# Redesigning a minibinder against a RES domain-containing protein, one variant at a time

The target was a RES domain-containing protein, and the binder was a small protein of 66 residues. Every structure and every binding outcome described here was computed; nothing was measured in a laboratory.

Target sequence: MTSRERAALGPPPASLAGFPAYLVDEQADLFRAHRSDRGPWWFGNDGSGRFDLPAPRGTCYVALDPLSALRERLGPVLGGSQAVPESLLETSVMSRLRLVASRELADVQDTRAADFGVTRELESMVPYAVPQAWARAFDEAGSGGVRYGPRFTTGDHSAVALFDAAGAPDWPTDPDPVPAARVPGAPVSLPTPRRADLTVVRPPRTRTTSTSGR

Starting design: MGYKRTEVDESLEDFLANLPDDTKIIEVQDNANEKKYFISESDGSQYLLIYDKTTGKLFIIDLDDY

Predicted structure:
Amino acid sequence: MTSRERAALGPPPASLAGFPAYLVDEQADLFRAHRSDRGPWWFGNDGSGRFDLPAPRGTCYVALDPLSALRERLGPVLGGSQAVPESLLETSVMSRLRLVASRELADVQDTRAADFGVTRELESMVPYAVPQAWARAFDEAGSGGVRYGPRFTTGDHSAVALFDAAGAPDWPTDPDPVPAARVPGAPVSLPTPRRADLTVVRPPRTRTTSTSGR
Amino acid sequence: MGYKRTEVDESLEDFLANLPDDTKIIEVQDNANEKKYFISESDGSQYLLIYDKTTGKLFIIDLDDY
Repeated sequence: MTSRERAALGPPPASLAGFPAYLVDEQADLFRAHRSDRGPWWFGNDGSGRFDLPAPRGTCYVALDPLSALRERLGPVLGGSQAVPESLLETSVMSRLRLVASRELADVQDTRAADFGVTRELESMVPYAVPQAWARAFDEAGSGGVRYGPRFTTGDHSAVALFDAAGAPDWPTDPDPVPAARVPGAPVSLPTPRRADLTVVRPPRTRTTSTSGR
Repeated sequence: MGYKRTEVDESLEDFLANLPDDTKIIEVQDNANEKKYFISESDGSQYLLIYDKTTGKLFIIDLDDY
């Protein structure tokens, strides 16, 4: 084996005792970009997220600033032009949220996290099997979530993965969420044309719409 | 990408041809490795359709949970 075979981030150590913590108290603003027809709180567990916990637990992704939260939602569509489909922005809002009780997060942005084997790969690598193993270890150690660097926003920004029971809890929401297009730094939008306006009309679809598993 | 990809057993051409006429669609990426479309259907479904140029396979990423 070469000396560089252990360069990639490995699984968590057996003990996370003393892992650096980041306090989110009731006064801290958390931001989440989400569909306007959905509540802002969603704890998912289908493995699509970097720190997704397995059922019956779940992970909710927020950020400490609005632009970071917005770009995390838009990241899958961000490409070379950095413009996004108009209909995605039109159906998205930004909620400012607060916890009703403080929680301590595992702070992977703290330099002392390196003492436990954390590297920047934890917040950047794909696929997510290793980050999800770290998420499980943090949750088992009693962390309320993870503070980490958001993938789609450069600079000194923080994303937060909150851990809780899967689903949409009945927690306080934002009574006046901001349209996503009005978030400072929101990308420009492109018109999202109808299919009929682009091509010759075709026969109706012969399969069920969109994705299975909903 | 941070979202789970679900494989679709259908060609890109057939998938696009079978979309309802009122579906909103735009190509958001076309590079050496993949073509990516944002799709918004009239039932409120929003997803990415991804054609992997290296394998010829088609995938969906569901955006509805956010």

The starting design lay with strand 2 alongside the target's stretch from Thr192 to Arg195, where Ile25 formed a backbone pair with the target's Pro193. Phe38 and Ile26 pressed on the target's Pro85, and Leu48 covered its Pro76 and Val77. Around this greasy core sat charged pairs: Asp21 with the target's Arg195, Asp64 with its Arg35, and Asp62 with its Arg214.

Each variant below was made from the best design so far and compared with it. Mutations were kept only when the variant replaced that design.

## Aspartate 62 to glutamate

Asp62 sat on strand 5 and formed a salt bridge with the target's Arg214, the last residue of the target chain. The mutation kept the negative charge and lengthened the side chain.

Once this variant was considered, binding to the target was expected to stay level with the best design so far, so Asp62 was kept. Glu62 had no steady contact with the target, and the salt bridge from Asp64 to the target's Arg35 was also missing. The bridge to Arg214 probably contributed little.

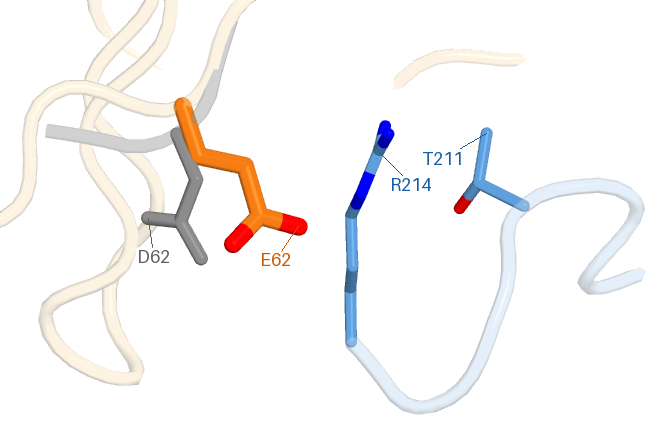
Close-up of aspartate 62 to glutamate, with the old side chain in gray, the new one in orange and the target's Thr211 and Arg214 in blue. In every panel, a dashed line is a polar contact in that particular model; only those that persist from model to model count as bonds in the text.

## Tyrosine 47 to phenylalanine

Tyr47, on strand 4, had no steady contact with the target. The mutation removed only its hydroxyl group.

Bearing Phe47, the binder was predicted to bind the target less strongly, and Tyr47 stayed. The model did not place the new side chain reliably, so the contacts offer no explanation for the loss.

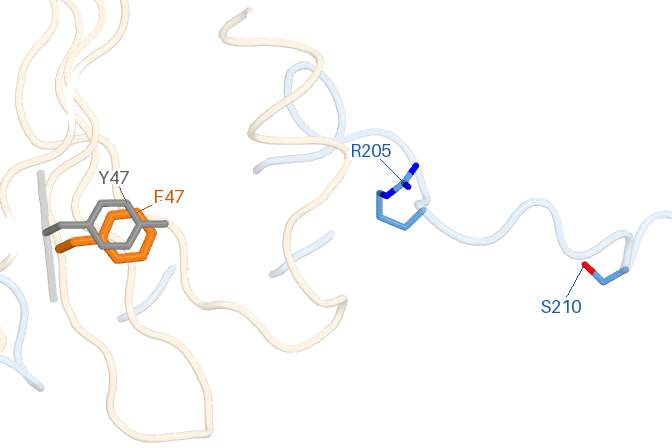
Close-up of tyrosine 47 to phenylalanine, with the target's Arg205 and Ser210.

## Serine 40 to glutamate

Ser40, on strand 3, came only marginally close to the target's Ser87. Glutamate is longer and carries a negative charge.

According to the prediction, this mutation made the binder better at holding the target. The variant became the best design so far, and Glu40 was carried forward. Glu40 formed a hydrogen bond with the target's Ser87, probably because its longer side chain could reach that residue. Elsewhere, Tyr3 gained packing against the target's Tyr128, while Asp62 lost its salt bridge with Arg214.

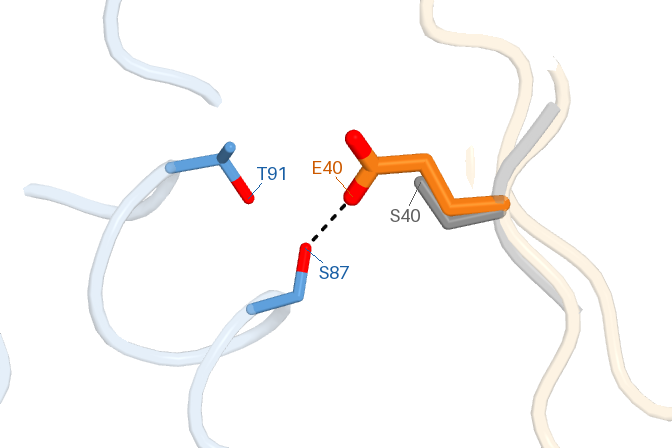
Close-up of serine 40 to glutamate, with the target's Ser87 and Thr91.

## Glycine 56 to serine

Gly56, on strand 5, made only a slight contact with the target's Arg214. Serine added a small polar side chain.

With Ser56 in place, predicted binding was expected to hold level with the best design so far, and Gly56 was retained. The new side chain found no steady partner on the target, which fits the lack of change.

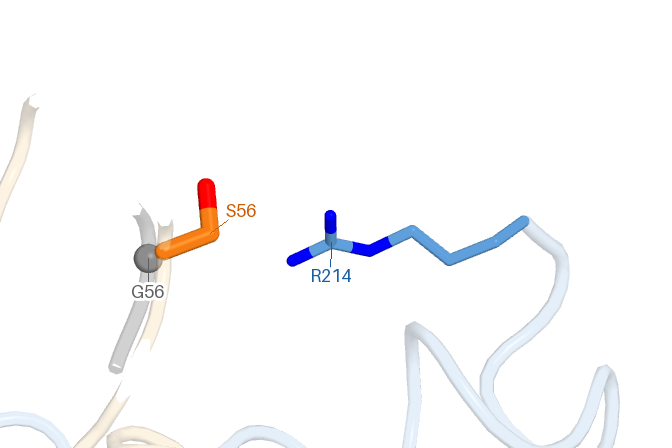
Close-up of glycine 56 to serine, with the target's Arg214.

## Lysine 36 to arginine, with threonine 54 to glutamine

Lys36, on strand 3, used its side chain to hydrogen-bond to the backbone of the target's Pro76. Thr54 sat in a loop without steady contact. The two mutations were made together.

Bearing both, the binder was predicted to bind the target with unchanged strength, and neither was kept. Arg36 made the same hydrogen bond to the Pro76 backbone, and Gln54 touched nothing steadily. Both lysine and arginine are long and positively charged, so either could probably do this job.

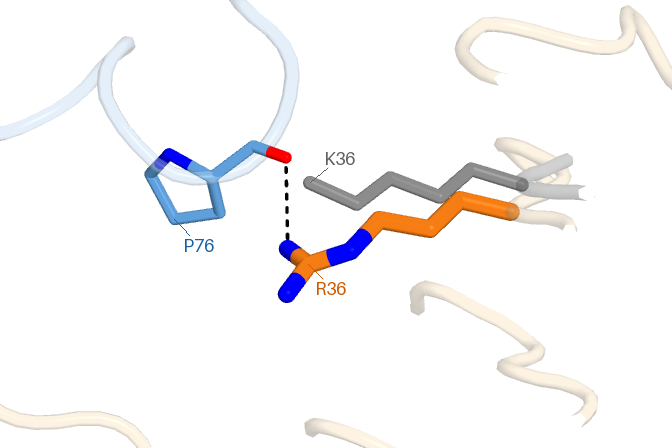
Close-up of lysine 36 to arginine, with the target's Pro76.

## Aspartate 22 to serine

Asp22 lay in the loop before strand 2, just within reach of the target's Arg194. Serine removed its negative charge.

According to the prediction, the variant was no better or worse at holding the target, and Asp22 stayed. Ser22 made the same marginal contact with Arg194, which suggests that the charge had not been doing much there.

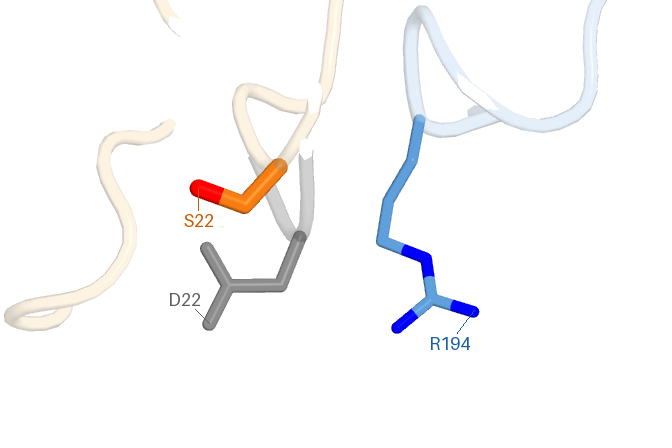
Close-up of aspartate 22 to serine, with the target's Arg194.

## Lysine 24 to tryptophan, with glutamate 40 to aspartate

Lys24, on strand 2, packed on the target's Thr192. Glu40 held its hydrogen bond with the target's Ser87. This variant gave position 24 a large aromatic ring and shortened the acid at position 40.

With both mutations, binding was expected to decrease relative to the best design so far, so neither was carried forward. Trp24 spread over the target's Thr192, Pro193 and Arg194, and Asp40 still bonded to Ser87, but Phe38 lost its packing on Thr192. The bulky ring may have disturbed its neighbors, though the pair cannot be separated.

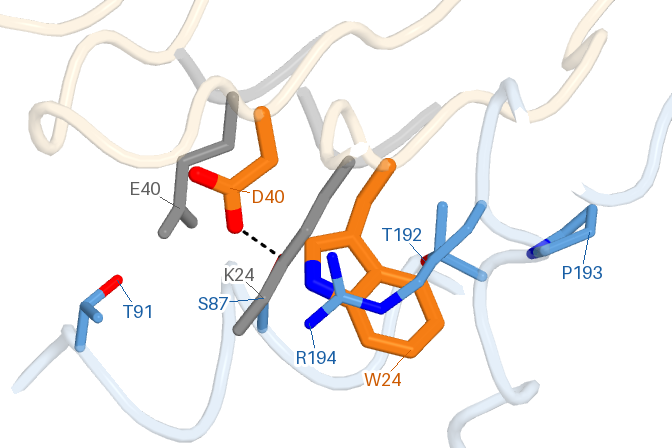
Close-up of lysine 24 to tryptophan and glutamate 40 to aspartate, with the target's Ser87, Thr91, Thr192, Pro193 and Arg194.

## Alanine 17 to glutamate, with isoleucine 26 to leucine

Ala17, on helix 1, hydrogen-bonded through its backbone to the target's Arg195. Ile26, on strand 2, packed on the target's Pro85 and Thr192. Both were changed at once.

Bearing the two mutations, the binder was predicted to bind the target more strongly. Glu17 and Leu26 were both carried forward. Glu17 kept the backbone bond to Arg195, while Leu26 packed on Pro85 and Leu190. Tyr66 also gained hydrogen bonds, from its backbone to the target's Arg38 and from its side chain to the backbone of Gly39. Leucine's different shape may have suited the greasy patch, but the gain belongs to the pair.

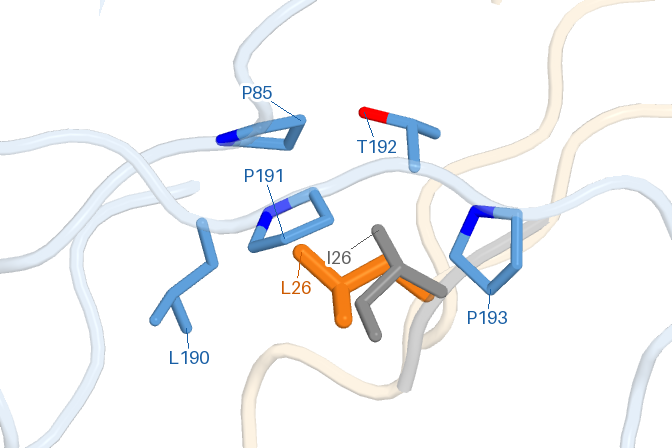
Close-up of isoleucine 26 to leucine, with the target's Pro85, Leu190, Pro191, Thr192 and Pro193.

## Alanine 32 to aspartate

Ala32 sat in a loop with no steady contact with the target. Aspartate brought a negative charge.

According to the prediction, this mutation made the binder neither better nor worse at holding the target, and Ala32 remained. Asp32 touched nothing on the target either. The hydrogen bonds from Tyr66 to the target's Arg38 and Gly39 disappeared without a predicted cost, so they were probably not essential.

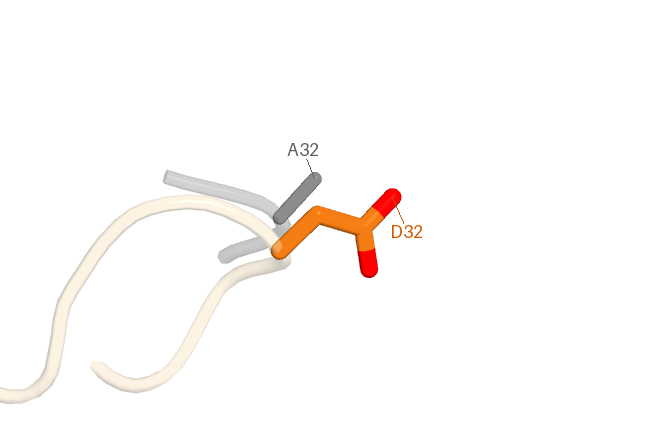
Close-up of alanine 32 to aspartate, where no target residue is close enough to be drawn.

## Aspartate 52 to asparagine, threonine 54 to lysine, isoleucine 61 to leucine and aspartate 65 to asparagine

Asp52 on strand 4, Thr54 in a loop and Ile61 on strand 5 had no steady contact with the target. Asp65, in the loop near the binder's end, hydrogen-bonded through its backbone to the target's Trp42 and formed a salt bridge with its Arg73.

Once these four mutations were considered together, binding was expected to increase relative to the best design so far, and all four were carried forward. Leu61 now packed on the target's Pro76, a plausible contributor because both residues are greasy. Asn65 gave up the salt bridge and only skimmed Trp42, and Asn52 and Lys54 remained without contacts. Lys24 gained packing on Arg194 and Leu26 on Thr192, while Tyr3 and Lys4 lost their contacts with Ser48, and Tyr66 its packing on Arg38. No single mutation can claim the improvement.

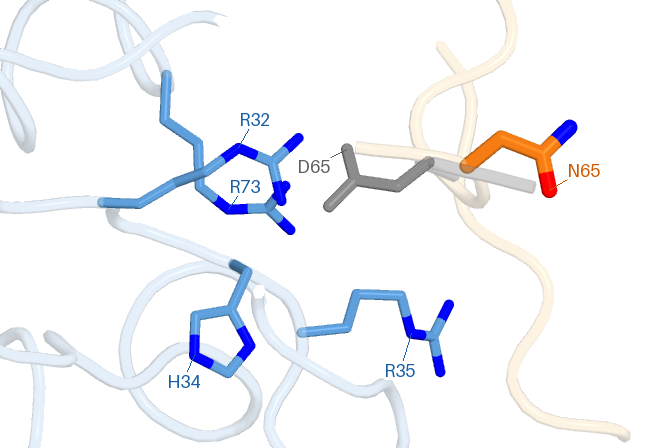
Close-up of aspartate 65 to asparagine, with the target's Arg32, His34, Arg35 and Arg73.

## Leucine 16 to glutamine, with glutamine 46 to arginine

Leu16, on helix 1, lightly touched the target's Arg195. Gln46, on strand 4, hydrogen-bonded to the target's Thr91. The variant made position 16 polar and position 46 positively charged.

With these changes, the binder was predicted to bind the target less strongly, and both were dropped. Yet Arg46 gained contacts: it bonded to Thr91 and the backbone of Ser87, and packed on Leu88 and Thr91. Gln16 made a backbone hydrogen bond to Arg195. Against that, Asp21 lost its backbone pairing with Arg195 and its packing on Ala196, and Met1 left Tyr61. Those losses may have outweighed the gains.

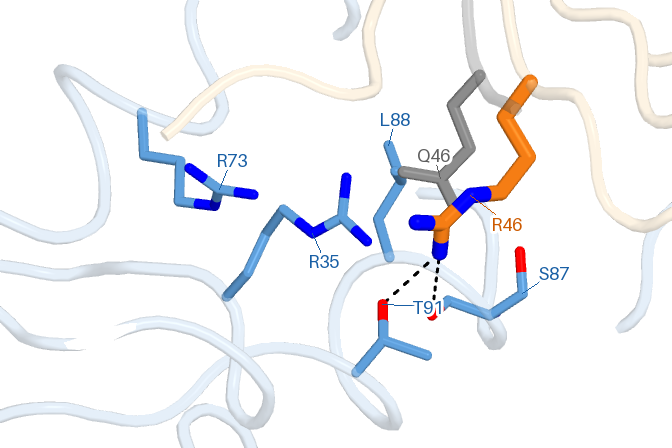
Close-up of glutamine 46 to arginine, with the target's Arg35, Arg73, Ser87, Leu88 and Thr91.

## Leucine 16 to isoleucine, aspartate 21 to asparagine, glutamate 40 to arginine and aspartate 64 to glutamate

Leu16 again sat lightly against the target's Arg195. Asp21, in the loop before strand 2, paired with Arg195 and Ala196 through its backbone and formed a salt bridge with Arg195. Glu40 bonded to Ser87, and Asp64 formed a salt bridge with Arg35.

According to the prediction, the four mutations together made the binder far worse at holding the target, and none was kept. Asn21 lost the salt bridge but kept the backbone pairing; Arg40 still bonded to Ser87, and Glu64 still bridged to Arg35. The whole binder shifted on the target, so the loss cannot be traced to one contact or one mutation.

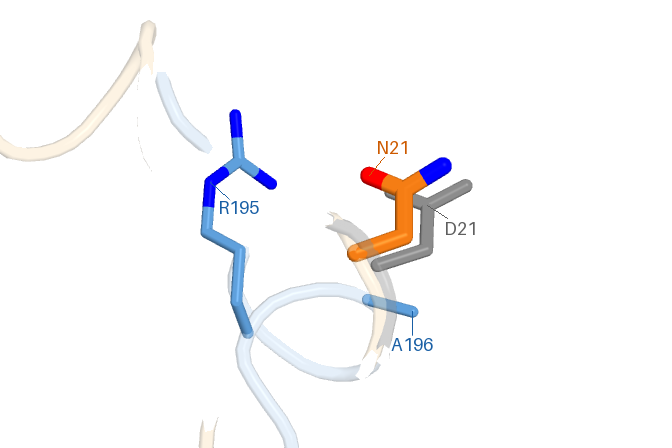
Close-up of aspartate 21 to asparagine, with the target's Arg195 and Ala196.

## Glutamate 40 to glutamine

This variant tested position 40 alone. Glutamine is nearly the same size as glutamate but neutral, and Glu40 was hydrogen-bonded to the target's Ser87.

Binding was expected to decrease relative to the best design so far, and Glu40 stayed. Gln40 made only faint contact with Ser87 and Thr91, and Leu26 lost its packing on Thr192. Since size hardly changed, the missing negative charge is the likely reason.

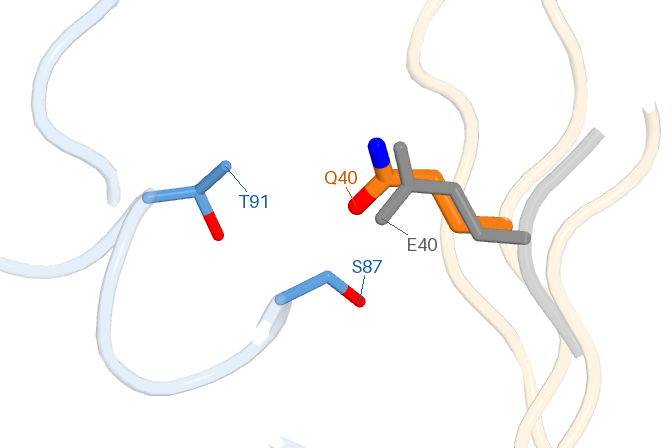
Close-up of glutamate 40 to glutamine, with the target's Ser87 and Thr91.

## Glutamate 17 to proline, with asparagine 65 to aspartate

Glu17 held the target's Arg195 through its backbone, and Asn65 made slight contact with Trp42. The second mutation restored the residue found at position 65 in the starting design.

Bearing both, the binder was predicted to bind with unchanged strength, and neither mutation was adopted. Pro17 kept the backbone hydrogen bond to Arg195, while Asp65 had no steady contact. The side chain at position 17 probably mattered less than the backbone.

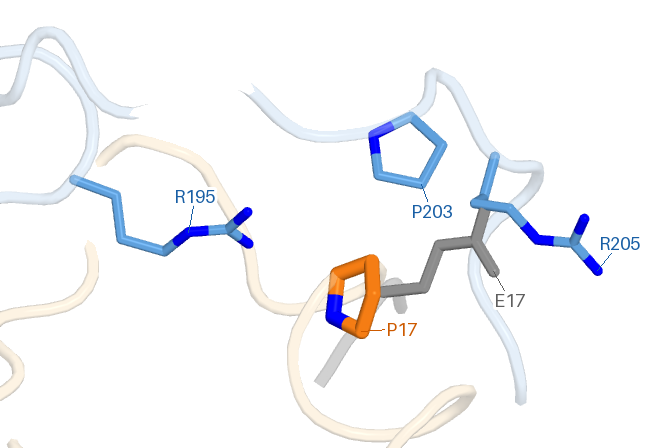
Close-up of glutamate 17 to proline, with the target's Arg195, Pro203 and Arg205.

## Aspartate 21 to valine, with serine 45 to threonine

Asp21 combined backbone pairing to the target's Arg195 and Ala196 with a salt bridge to Arg195. Ser45, on strand 4, was marginally close to Arg35.

According to the prediction, the pair made the binder no better or worse at holding the target, so Asp21 and Ser45 stayed. Val21 kept only the backbone pairing with Ala196, and Thr45 had no steady contact. Met1, Lys24 and Leu26 each lost a packing contact, while Tyr66 gained a backbone hydrogen bond to Arg32 and packing on Arg38. The salt bridge was perhaps worth little, or its loss was offset elsewhere.

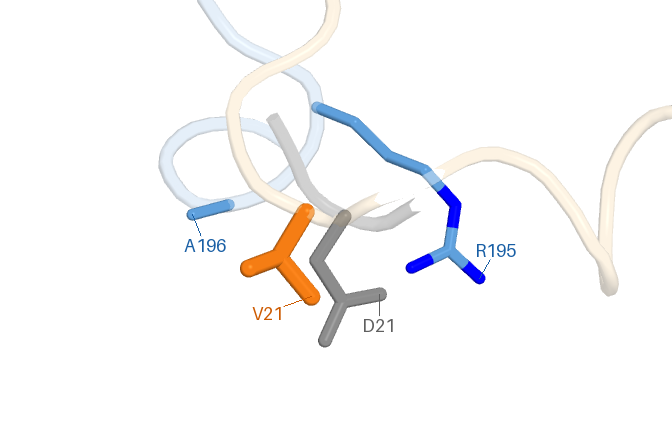
Close-up of aspartate 21 to valine, with the target's Arg195 and Ala196.

## Phenylalanine 38 to tyrosine

Phe38, on strand 3, packed on the target's Pro85, Leu88 and Thr192. Tyrosine kept the ring and added a hydroxyl group.

Once this variant was considered, binding was expected to decrease relative to the best design so far, and Phe38 was retained. Tyr38 packed on the same three residues, but Lys36 lost its bond to the Pro76 backbone and Leu26 its packing on Thr192. New contacts from Tyr3 and Lys4 to Ser48, and from Gln46 to Arg73, did not compensate. A polar hydroxyl was probably unwelcome in this largely greasy patch.

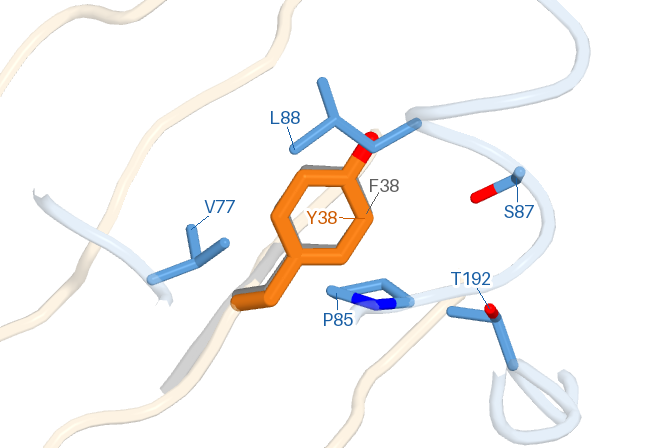
Close-up of phenylalanine 38 to tyrosine, with the target's Val77, Pro85, Ser87, Leu88 and Thr192.

## Aspartate 64 to tyrosine

Asp64, in the loop after strand 5, formed a salt bridge with the target's Arg35. Tyrosine exchanged its charge for a large aromatic ring.

Bearing Tyr64, the binder was predicted to bind the target less strongly, and Asp64 was kept. Tyr64 packed on Arg35 and Arg38 and hydrogen-bonded to Arg38, but Tyr3 lost its bond to the Arg73 backbone and Leu61 its packing on Pro76. The new contacts probably did not replace the attraction between opposite charges.

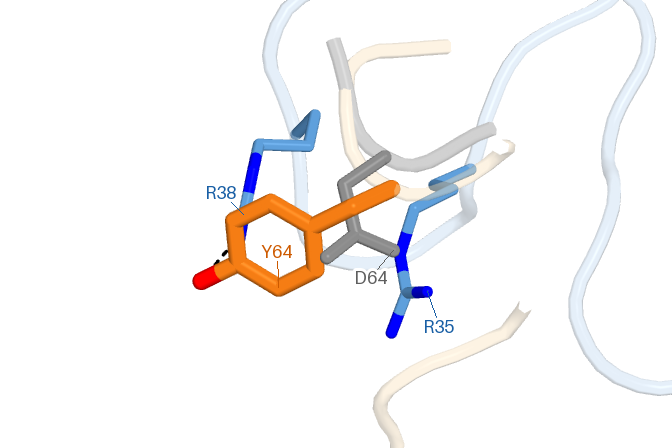
Close-up of aspartate 64 to tyrosine, with the target's Arg35 and Arg38.

## The overall best design

The overall best was the variant that introduced Asn52, Lys54, Leu61 and Asn65, on top of the earlier Glu40, Glu17 and Leu26. It was predicted to bind far more strongly than the starting design.

Final design: MGYKRTEVDESLEDFLENLPDDTKILEVQDNANEKKYFIEESDGSQYLLIYNKKTGKLFILDLDNY

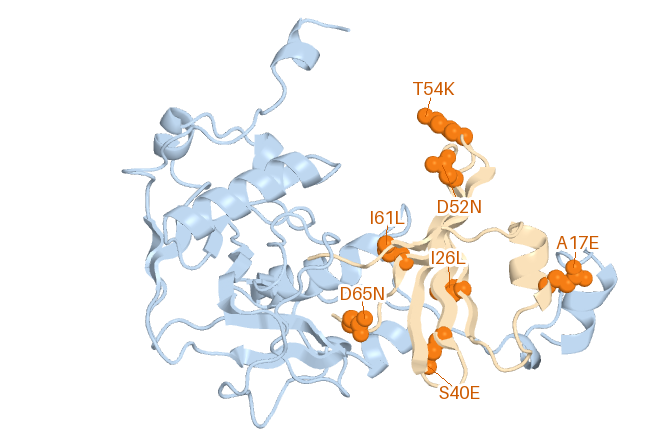
The whole final complex, with the target in pale blue, the binder in pale orange and the side chains that differ from the start as orange spheres.

## What this target wants from a binder

The predictions favored a greasy center. Phe38 should stay phenylalanine, since the added hydroxyl of tyrosine alone was costly. Leucine at positions 26 and 61 suited the target's Pro85, Leu190 and Pro76, although each arrived with other mutations.

Position 40 called for glutamate facing the target's Ser87. Serine was too short and neutral glutamine was worse; aspartate and arginine appeared only in weaker combinations. Position 64 favored a negative charge opposite Arg35, with tyrosine a poor substitute. Tyr47 was also worth keeping, for reasons the contacts did not reveal.

Along strand 2 and the loop before it, backbone pairing with the target's Pro193 to Ala196 was a constant feature of the best designs. Side chains at positions 17, 21 and 22 seemed more replaceable, though 17 and 21 were changed only alongside others. Position 36 accepted lysine or arginine, both able to reach the Pro76 backbone. Positions 32, 56 and 62 tolerated the single changes tried.

The predictions advised against removing the charge at position 40 or 64, or adding polarity at position 38. They also gave reason for caution with tryptophan at position 24 and arginine at position 46, both seen only in weaker pairs. These two brought additional contacts without better predicted binding, so a longer list of contacts should not be mistaken for a stronger interface.